# Side-chain changes in a nanobody against Cys-tRNA(Pro)/Cys-tRNA(Cys) deacylase

The target was Cys-tRNA(Pro)/Cys-tRNA(Cys) deacylase: MSRTTVATLALAKAGIAFSACPYDYDPDAPRIGLQAAEALGRSPDQVFKTLMAEVDGKPVCVVVPSDREVSMKKLAAAFGGKSAQMMKPADAERLTGFKVGGISPFGQRRTVPTAMDETAELFEELLINGGQRGLLVGLKPADAVRAAQMRLVDLVA

The starting binder was a 122-residue nanobody: EVQVVESGGGLVQPGGSLRLSCAASGFTSSFRIHPMGWYRQAPGNQHERVAIITSDGTTDYPDSVKGRFTISRDNAKNTGYLQMNSLKSEDTAVYYCATAIRRGGSRSKIYWGQGTQVTVSS

Modelled complex:
């Protein structure tokens, strides 16, 4: 099975070291957001999920620990906006070029402002979606910030 | 120069309590700690994160300590705390604090303390 995706190609093109971390994706898992951490035997606070949202109607990318929820208030404030809401799945897929459950902040079809939760800085390595269901990439927080020009800010509820 | 120093470790009986402190110093007067975490390492093991607190006070813990450990902080003193209750022998480890100190914009640098020993034995 190929582990090459638009996201892994974007990281490679940027000269960023990463490791491929495949796992068996189950769309019917009772806790879909936590299945990667469980399958890979990694702490859920080190495995980050990638979500698409809107701040005052403008799309943004949000990267937070898989066991946490995004605060819409903090997200809006992070981008100087008044309100935020999660993007509908179909819109997220259309905008990013990825399927839900496989959305990566790396290599999205359109570049959008991206924020990552500040707790990322407490780890030597983060696991972030690698651009397809059942694939994460492991990389240093500073490299993730550089690859997607992320801002680090408190985003969790 | 930035320093992070743990204190409050020691020898305690099972079921006992300890309160660890993590004092951060050597940065500008406008600095504030966040995020902050507590980690531990027993001989032969990797670091395990036992508590984290974000800038707005949100906390999280792994199941191994949830309900027994409480992280808190005093931003005016640049000091974090770990209250450890109902201690067990498996909690014996060197405890480290780590904090991200803002350097400007969205960038932060992580500072680790030298560690403080906690020993739980009867």
């Amino acid at each position: 099975m190929s582990r090459t995706t638009v996201a892994t190609l974007a990281l490679a093109k940027a000269g960023i070291a990463f490791s491929a971390c495949p796992y068996d994706y189950d769309p019917d898992a009772p806790r879909i957001g936590l299945q990667a951490a469980e399958a890979l035997g990694r702490s859920p606070d080190q495995v980050f999920k990638t979500l698409m949202a809107e701040v005052d109607g403008k799309p943004v990318c949000v990267v937070v620990p898989s066991d946490r929820e995004v605060s819409m208030k903090k997200l809006a404030a992070a981008f100087g906006g008044k309100s935020a809401q999660m993007m509908k799945p179909a819109d997220a897929e259309r905008l990013t070029g990825f399927k839900v459950g496989g959305i990566s902040p790396f290599g999205q079809r359109r570049t959008v402002p991206t924020a990552m939760d500040e707790t990322a800085e407490l780890f030597e390595e983060l696991l972030i979606n690698g651009g397809q269901r059942g694939l994460l990439v492991g990389l240093k927080p500073a490299d993730a910030v550089r690859a997607a020009q992320m801002r680090l800010v408190d985003l969790v509820a | 120069e930035v320093q992070v120093v743990e204190s409050g470790g020691g020898l305690v009986q099972p079921g006992g309590s300890l309160r660890l402190s993590c004092a951060a110093s050597g940065f500008t007067s406008s600095f504030r700690i966040h995020p902050m975490g507590w980690y531990r390492q027993a001989p032969g093991n990797q670091h395990e994160r036992v508590a984290i607190i974000t800038s707005d006070g949100t906390t999280d813990y792994p199941d191994s300590v949830k309900g027994r450990f409480t992280i808190s902080r005093d931003n005016a003193k640049n000091t974090g705390y770990l209250q450890m209750n109902s201690l067990k022998s498996e909690d014996t480890a060197v405890y480290y604090c780590a904090t991200a100190i803002r350097r400007g914009g969205s960038r932060s640098k992580i500072y680790w303390g030298q560690g403080t020993q906690v020993t739980v034995s009867s």

The target site was largely acidic. Helical residues E118, T119, E121 and L122 offered both charge and nonpolar surface, strands contributed D117 and L152, and loops supplied D45, D67, F123, D154 and the terminal V156 and A157. Positive charge came from target R68 and K74.

Numbering runs sequentially along each chain and follows no antibody scheme. All structures and binding outcomes were computed, and none was tested by experiment.

## Round 1: A100→L

The change A100→L in CDR3 weakened predicted binding. Neither the starting nanobody nor the variant could be placed reliably on the target, so no contacts explained the difference. The starting sequence remained the working design.

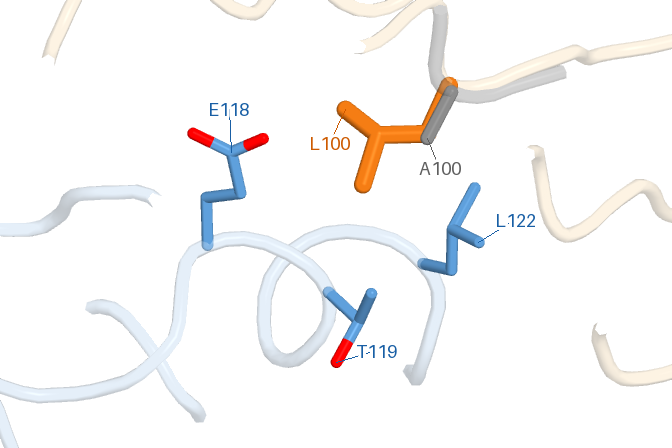
A100→L near target E118, T119 and L122, with the old binder laid onto the new pose (old side chain gray, new orange, target residues blue). These views use one predicted model apiece and draw its polar contacts as dashes; some don't hold up in repeat predictions, and the text doesn't count them.

## Round 2: T58→L/D60→Y

With T58→L/D60→Y in CDR2, predicted binding was stronger, and both changes were kept. The nanobody now adopted a defined pose: its L58 rested against target V156 and A157, while its Y60 lay against target D45 and R68 and hydrogen-bonded to the latter. Added nonpolar contact and the removal of an acid near target D45 may both have helped.

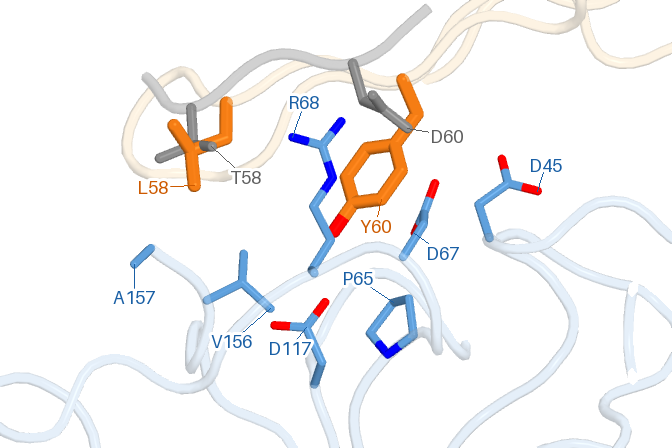
T58→L/D60→Y with target D45, D67, R68, V156 and A157.

## Round 3: R102→M/R107→G

Predicted binding weakened after R102→M/R107→G in CDR3, and the pair was discarded. Binder R102 had formed salt bridges with target E118 and E121 and touched L152, whereas binder R107 had no consistent partner. The variant lacked a reliable pose, plausibly because methionine could not pair with the glutamates.

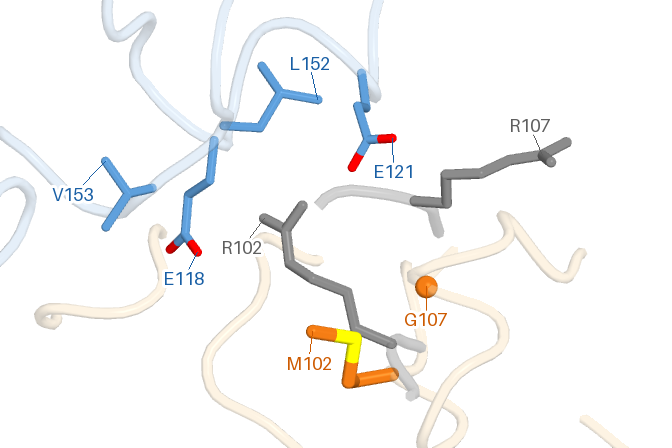
R102→M/R107→G laid onto the earlier pose, with target E118, E121 and L152.

## Round 4: R107→G/I110→V

The CDR3 pair R107→G/I110→V left predicted binding about the same and was not adopted. Binder position 107 still had no steady contact, and valine met target E121 as isoleucine had, although binder Y60 lost its contact with target D45. This tolerance of R107→G suggested that R102→M had caused the preceding loss.

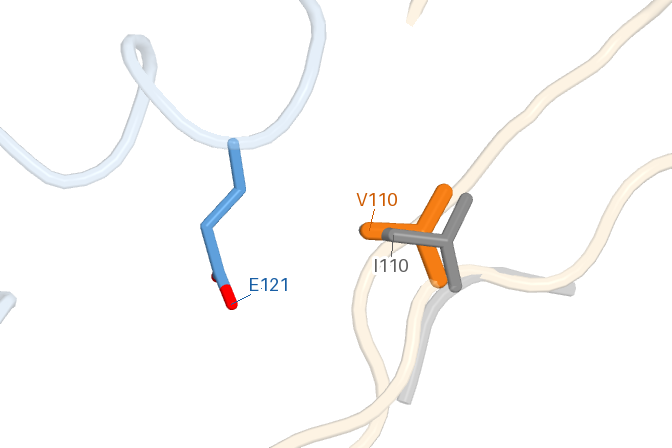
I110→V beside target E121.

## Round 5: T59→A/S108→G

Combining T59→A/S108→G strengthened predicted binding, and both entered the working design. In CDR2, a backbone hydrogen bond from position 59 to target R68 disappeared. In CDR3, G108 only grazed target E121, to which serine had hydrogen-bonded. These lost contacts did not explain the gain.

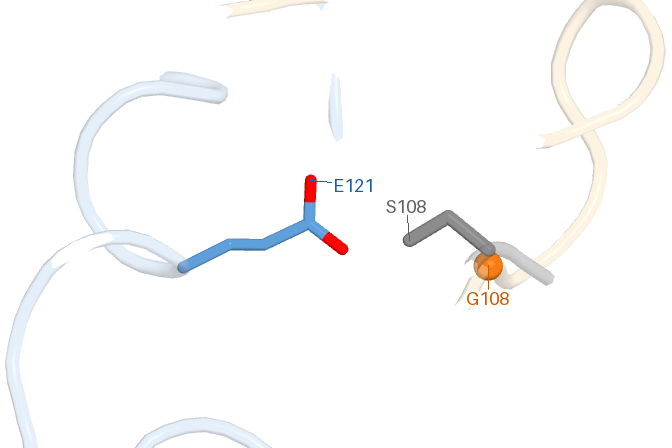
S108→G beside target E121.

## Round 6: P35→L/D56→G

After P35→L/D56→G, predicted binding was much weaker, and neither change was kept. P35 in CDR1 had nestled against target E118, T119 and L122. D56 in CDR2 had formed a salt bridge with target K74 while lying near the like-charged D154. The variant had no dependable pose, and this round alone could not separate the two changes.

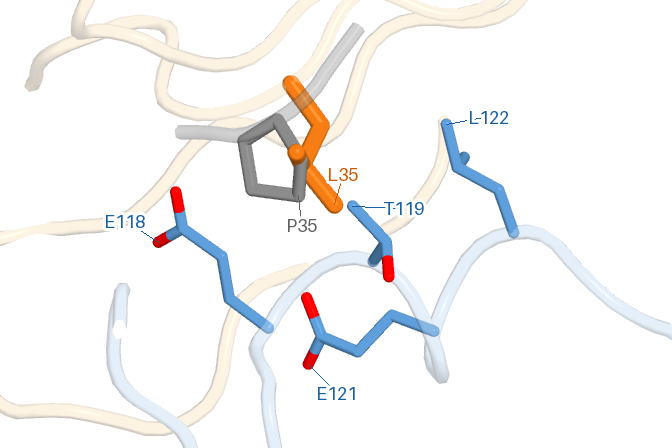
P35→L with target E118, T119, E121 and L122.

## Round 7: G37→R

The single CDR1 change G37→R made predicted binding far weaker and was dropped. Glycine had just brushed target L122, and with arginine the nanobody could not be placed reliably. A long, charged side chain probably had too little room beside this nonpolar residue.

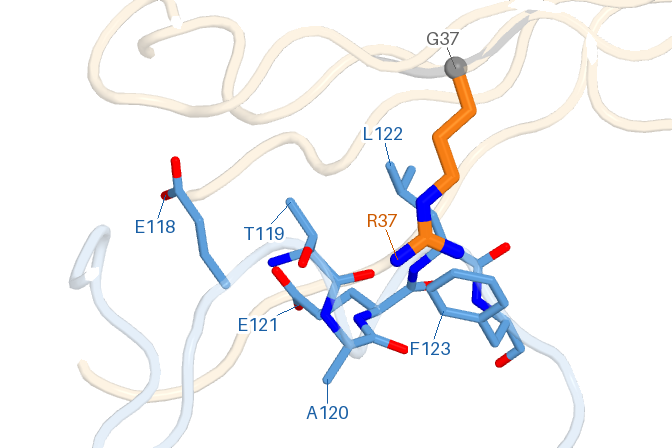
G37→R laid onto the earlier pose, with target E118 through F123.

## Round 8: Y60→N

Predicted binding was essentially unchanged by Y60→N in CDR2, so tyrosine stayed. Packing against target R68 gave way to a hydrogen bond with target D67, and binder I52 gained contact with target D45. The small amide apparently traded one set of interactions for another of similar value.

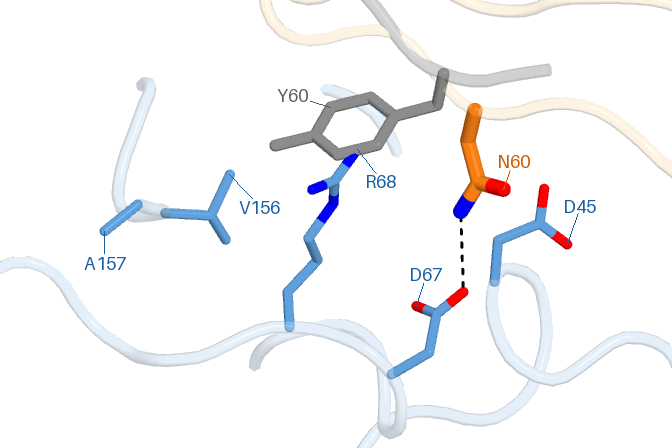
Y60→N with target D45, D67 and R68.

## Round 9: S55→R/R102→Y

The variant S55→R/R102→Y had much weaker predicted binding and was set aside. S55 in CDR2 had hydrogen-bonded to target E118 through both backbone and side chain, and binder R102 had paired with target E118 and E121. No trustworthy pose remained. Both changes disturbed partners of the same glutamate, so either could have been responsible.

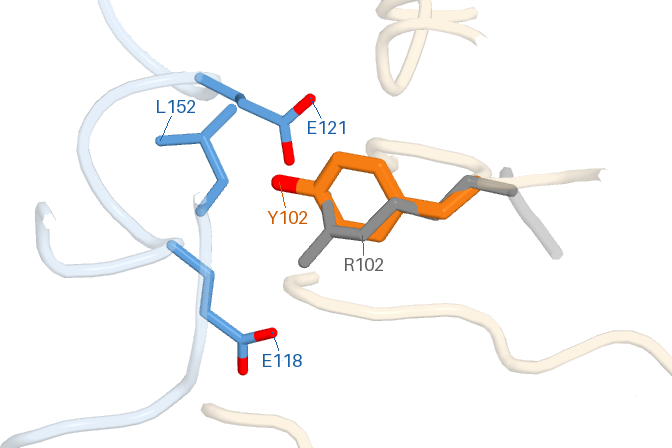
R102→Y laid onto the earlier pose, with target E118, E121 and L152.

## Round 10: P35→S

On its own, P35→S greatly weakened predicted binding, and proline was retained. The ring had fitted against target E118, T119 and L122, whereas serine yielded no settled pose. Proline's compact nonpolar shape or its restraint of the CDR1 backbone probably mattered, which would also fit the result with leucine in round 6.

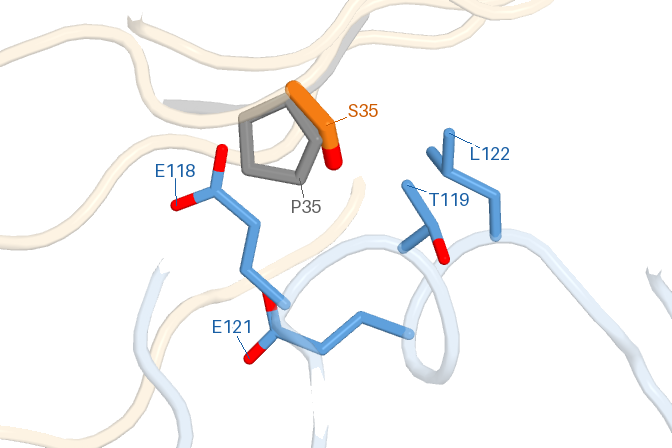
P35→S with target E118, T119, E121 and L122.

## Round 11: R107→T/G108→D

Predicted binding became far weaker with R107→T/G108→D in CDR3, and the pair was rejected. Binder R107 had only skimmed target V145, while T107 touched and hydrogen-bonded to target E121. Binder D108 lost glycine's faint contact with that glutamate. The contacts did not account for the decline, but removing a positive charge and adding a negative one near an acidic surface may have.

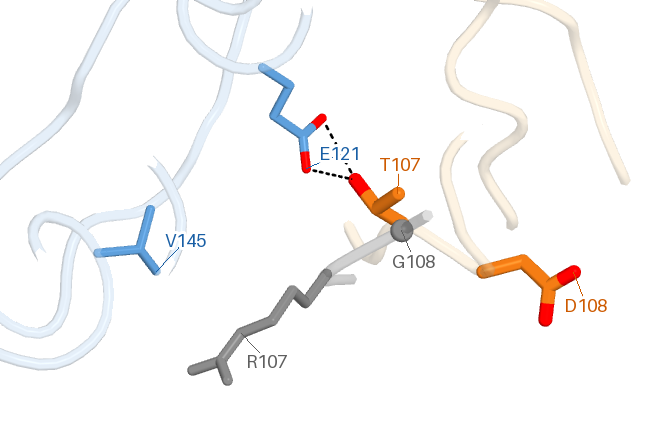
R107→T/G108→D with target E121 and V145.

## Round 12: L58→F/G108→S

Introducing L58→F/G108→S sharply weakened predicted binding, leaving the working design as it was. Phenylalanine only grazed target R68 and A157, where leucine had packed against V156 and A157. The restored serine touched target E121, but target E118 lost its hydrogen bond with binder H34 and its salt bridge with binder R102. The bulky ring may have shifted the nanobody, although its effect was not isolated.

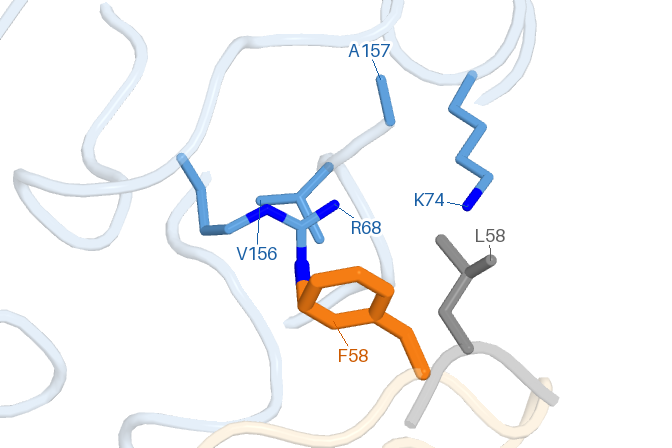
L58→F with target R68, K74, V156 and A157.

## Round 13: L58→Y/Y60→D

The CDR2 pair L58→Y/Y60→D gave much weaker predicted binding and was not kept. Binder Y58 leaned on target R68 instead of V156 and A157. Binder D60 gave up the packing against target R68 and brought a negative charge close to target D45 and D67. Repulsion and lost contact with the chain end were both plausible causes.

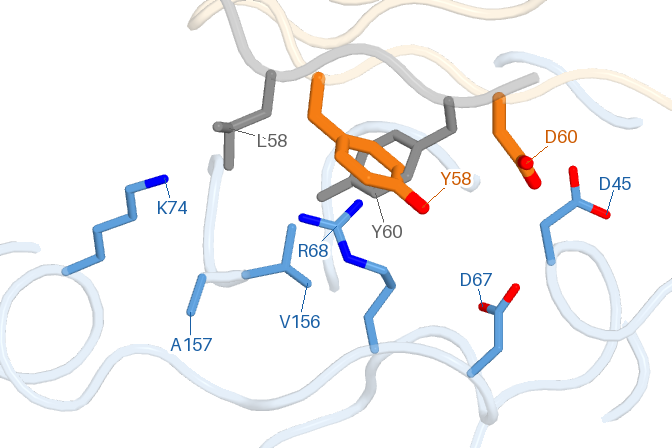
L58→Y/Y60→D with target D45, D67, R68, V156 and A157.

## Round 14: D56→G/Y60→N

Predicted binding grew stronger with D56→G/Y60→N, which became the working design. Glycine gave up the salt bridge to target K74, but replaced a like-charge encounter with target D154 by a backbone hydrogen bond. Binder N60 again exchanged target R68 for D67, and binder I52 gained contact with target D45.

Because Y60→N alone had been neutral, relief of repulsion at position 56 was the likelier source of the gain, at least alongside asparagine. This also pointed to P35→L as the damaging change in round 6.

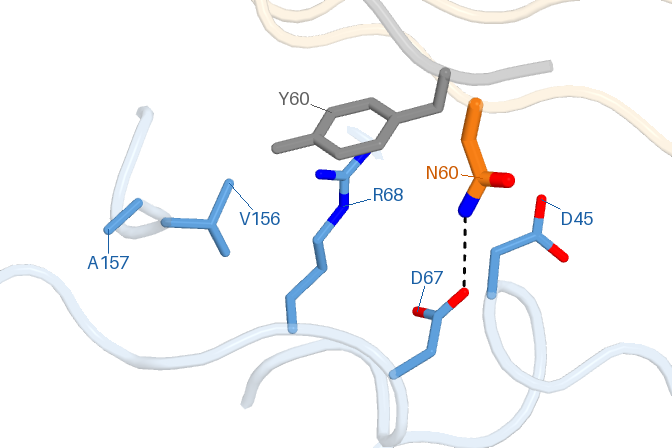
Y60→N with target D45, D67 and R68.

## Round 15: G56→V/R102→H

With G56→V/R102→H, predicted binding was far weaker, and both changes were discarded. Binder G56 had bonded to target D154, while binder R102 had engaged target E118, E121 and the backbone of L152. The variant could not be positioned reliably. Valine may have crowded the CDR2 loop, and histidine probably lacked arginine's reach and charge.

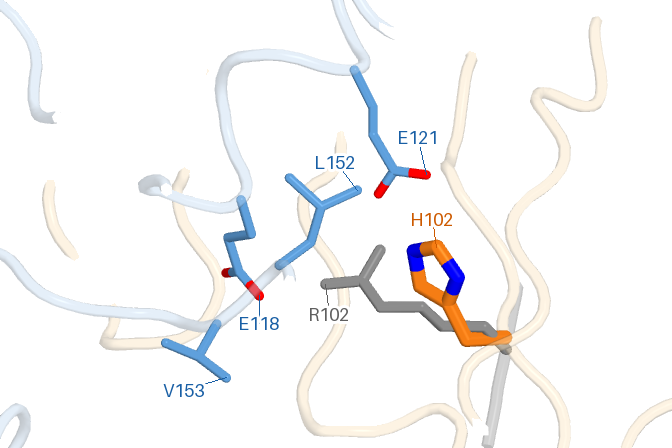
R102→H laid onto the earlier pose, with target E118, E121 and L152.

## Round 16: S55→T/R102→N

The pair S55→T/R102→N weakened predicted binding greatly and was dropped. Both original residues had held target E118, and no convincing pose survived their replacement. Threonine kept a hydroxyl but added a methyl branch, while asparagine could not form salt bridges. Lost charge fitted every replacement of binder R102, although that residue was never changed alone.

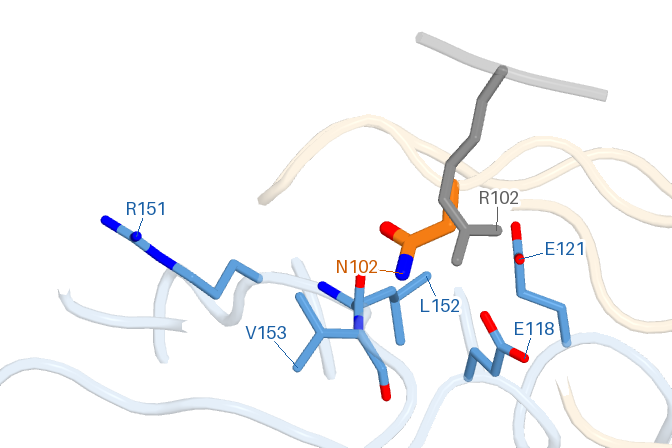
R102→N laid onto the earlier pose, with target E118, E121 and L152.

## Round 17: P35→R/I52→Y

Following P35→R/I52→Y, predicted binding was much weaker, and the working design stood. Binder P35 and I52 had shared target T119 and L122, with proline also reaching E118 and isoleucine D45. The variant had no reliable pose, suggesting that this closely fitted patch could not accommodate one or both larger side chains.

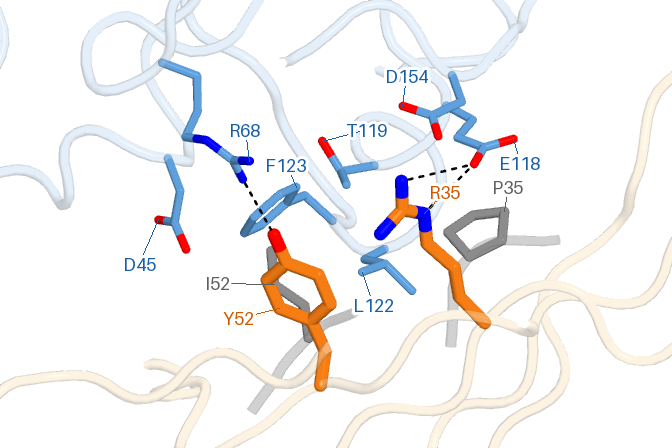
P35→R/I52→Y with target D45, E118, T119 and L122.

## Round 18: L58→S

The change L58→S in CDR2 strengthened predicted binding and was kept. Leucine had rested against target R68, V156 and A157. Serine still touched V156 and added hydrogen bonds to target K74 and the backbone of V156 and A157. Binder T54 also gained packing and a hydrogen bond with target D154, and binder N60 reached target R68. The small hydroxyl side chain probably let the loop settle closer while satisfying polar groups that leucine could not.

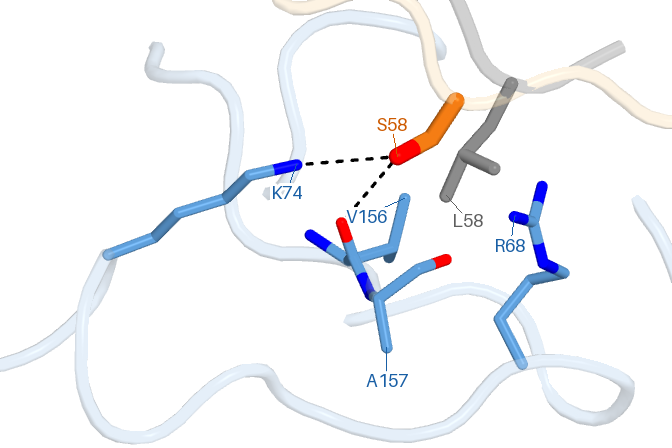
L58→S with target R68, K74, V156 and A157.

## The design carrying D56→G/T58→S/T59→A/D60→N/S108→G

The best design came from round 18, with a confidently modelled interface and far stronger predicted binding than the start.

Its sequence was: EVQVVESGGGLVQPGGSLRLSCAASGFTSSFRIHPMGWYRQAPGNQHERVAIITSGGSANYPDSVKGRFTISRDNAKNTGYLQMNSLKSEDTAVYYCATAIRRGGSRGKIYWGQGTQVTVSS

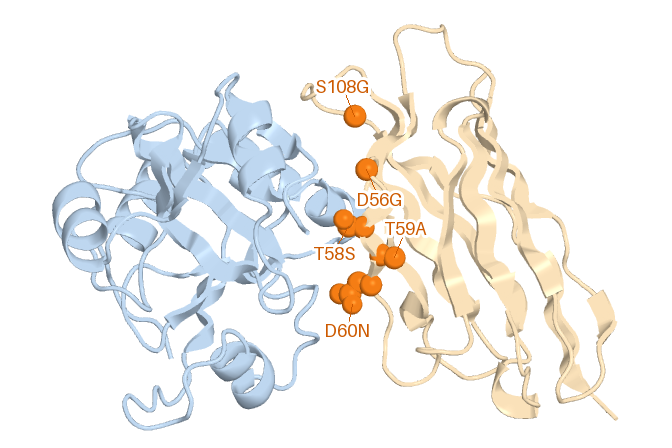
The whole final complex, with the target pale blue, the binder pale orange and side chains that differ from the start as orange spheres.

## What the predictions favored

The predictions favored a binder that met target E118 and E121 with positive charge and hydrogen bonds. Binder R102 bridged both, H34 and S55 bonded to the first, and A100 and I110 packed against the second. Target T119 and L122 suited the compact nonpolar side chains of binder P35 and I52, with glycine at position 37. Framework Y39 bonded to the backbone of target L122, and framework R49 paired with target D45, though neither was varied.

Along the rest of CDR2, the preference was for small, uncharged residues: glycine at 56 beside target D154, serine at 58 against target K74 and the chain end, and asparagine at 60 near target D67 and R68, where tyrosine had served about equally. The predictions argued against replacing binder P35 or R102 and against arginine at 37. Less directly, since the evidence came from paired changes, they also disfavored aromatic rings at 58 and acidic side chains at 56, 60 or 108.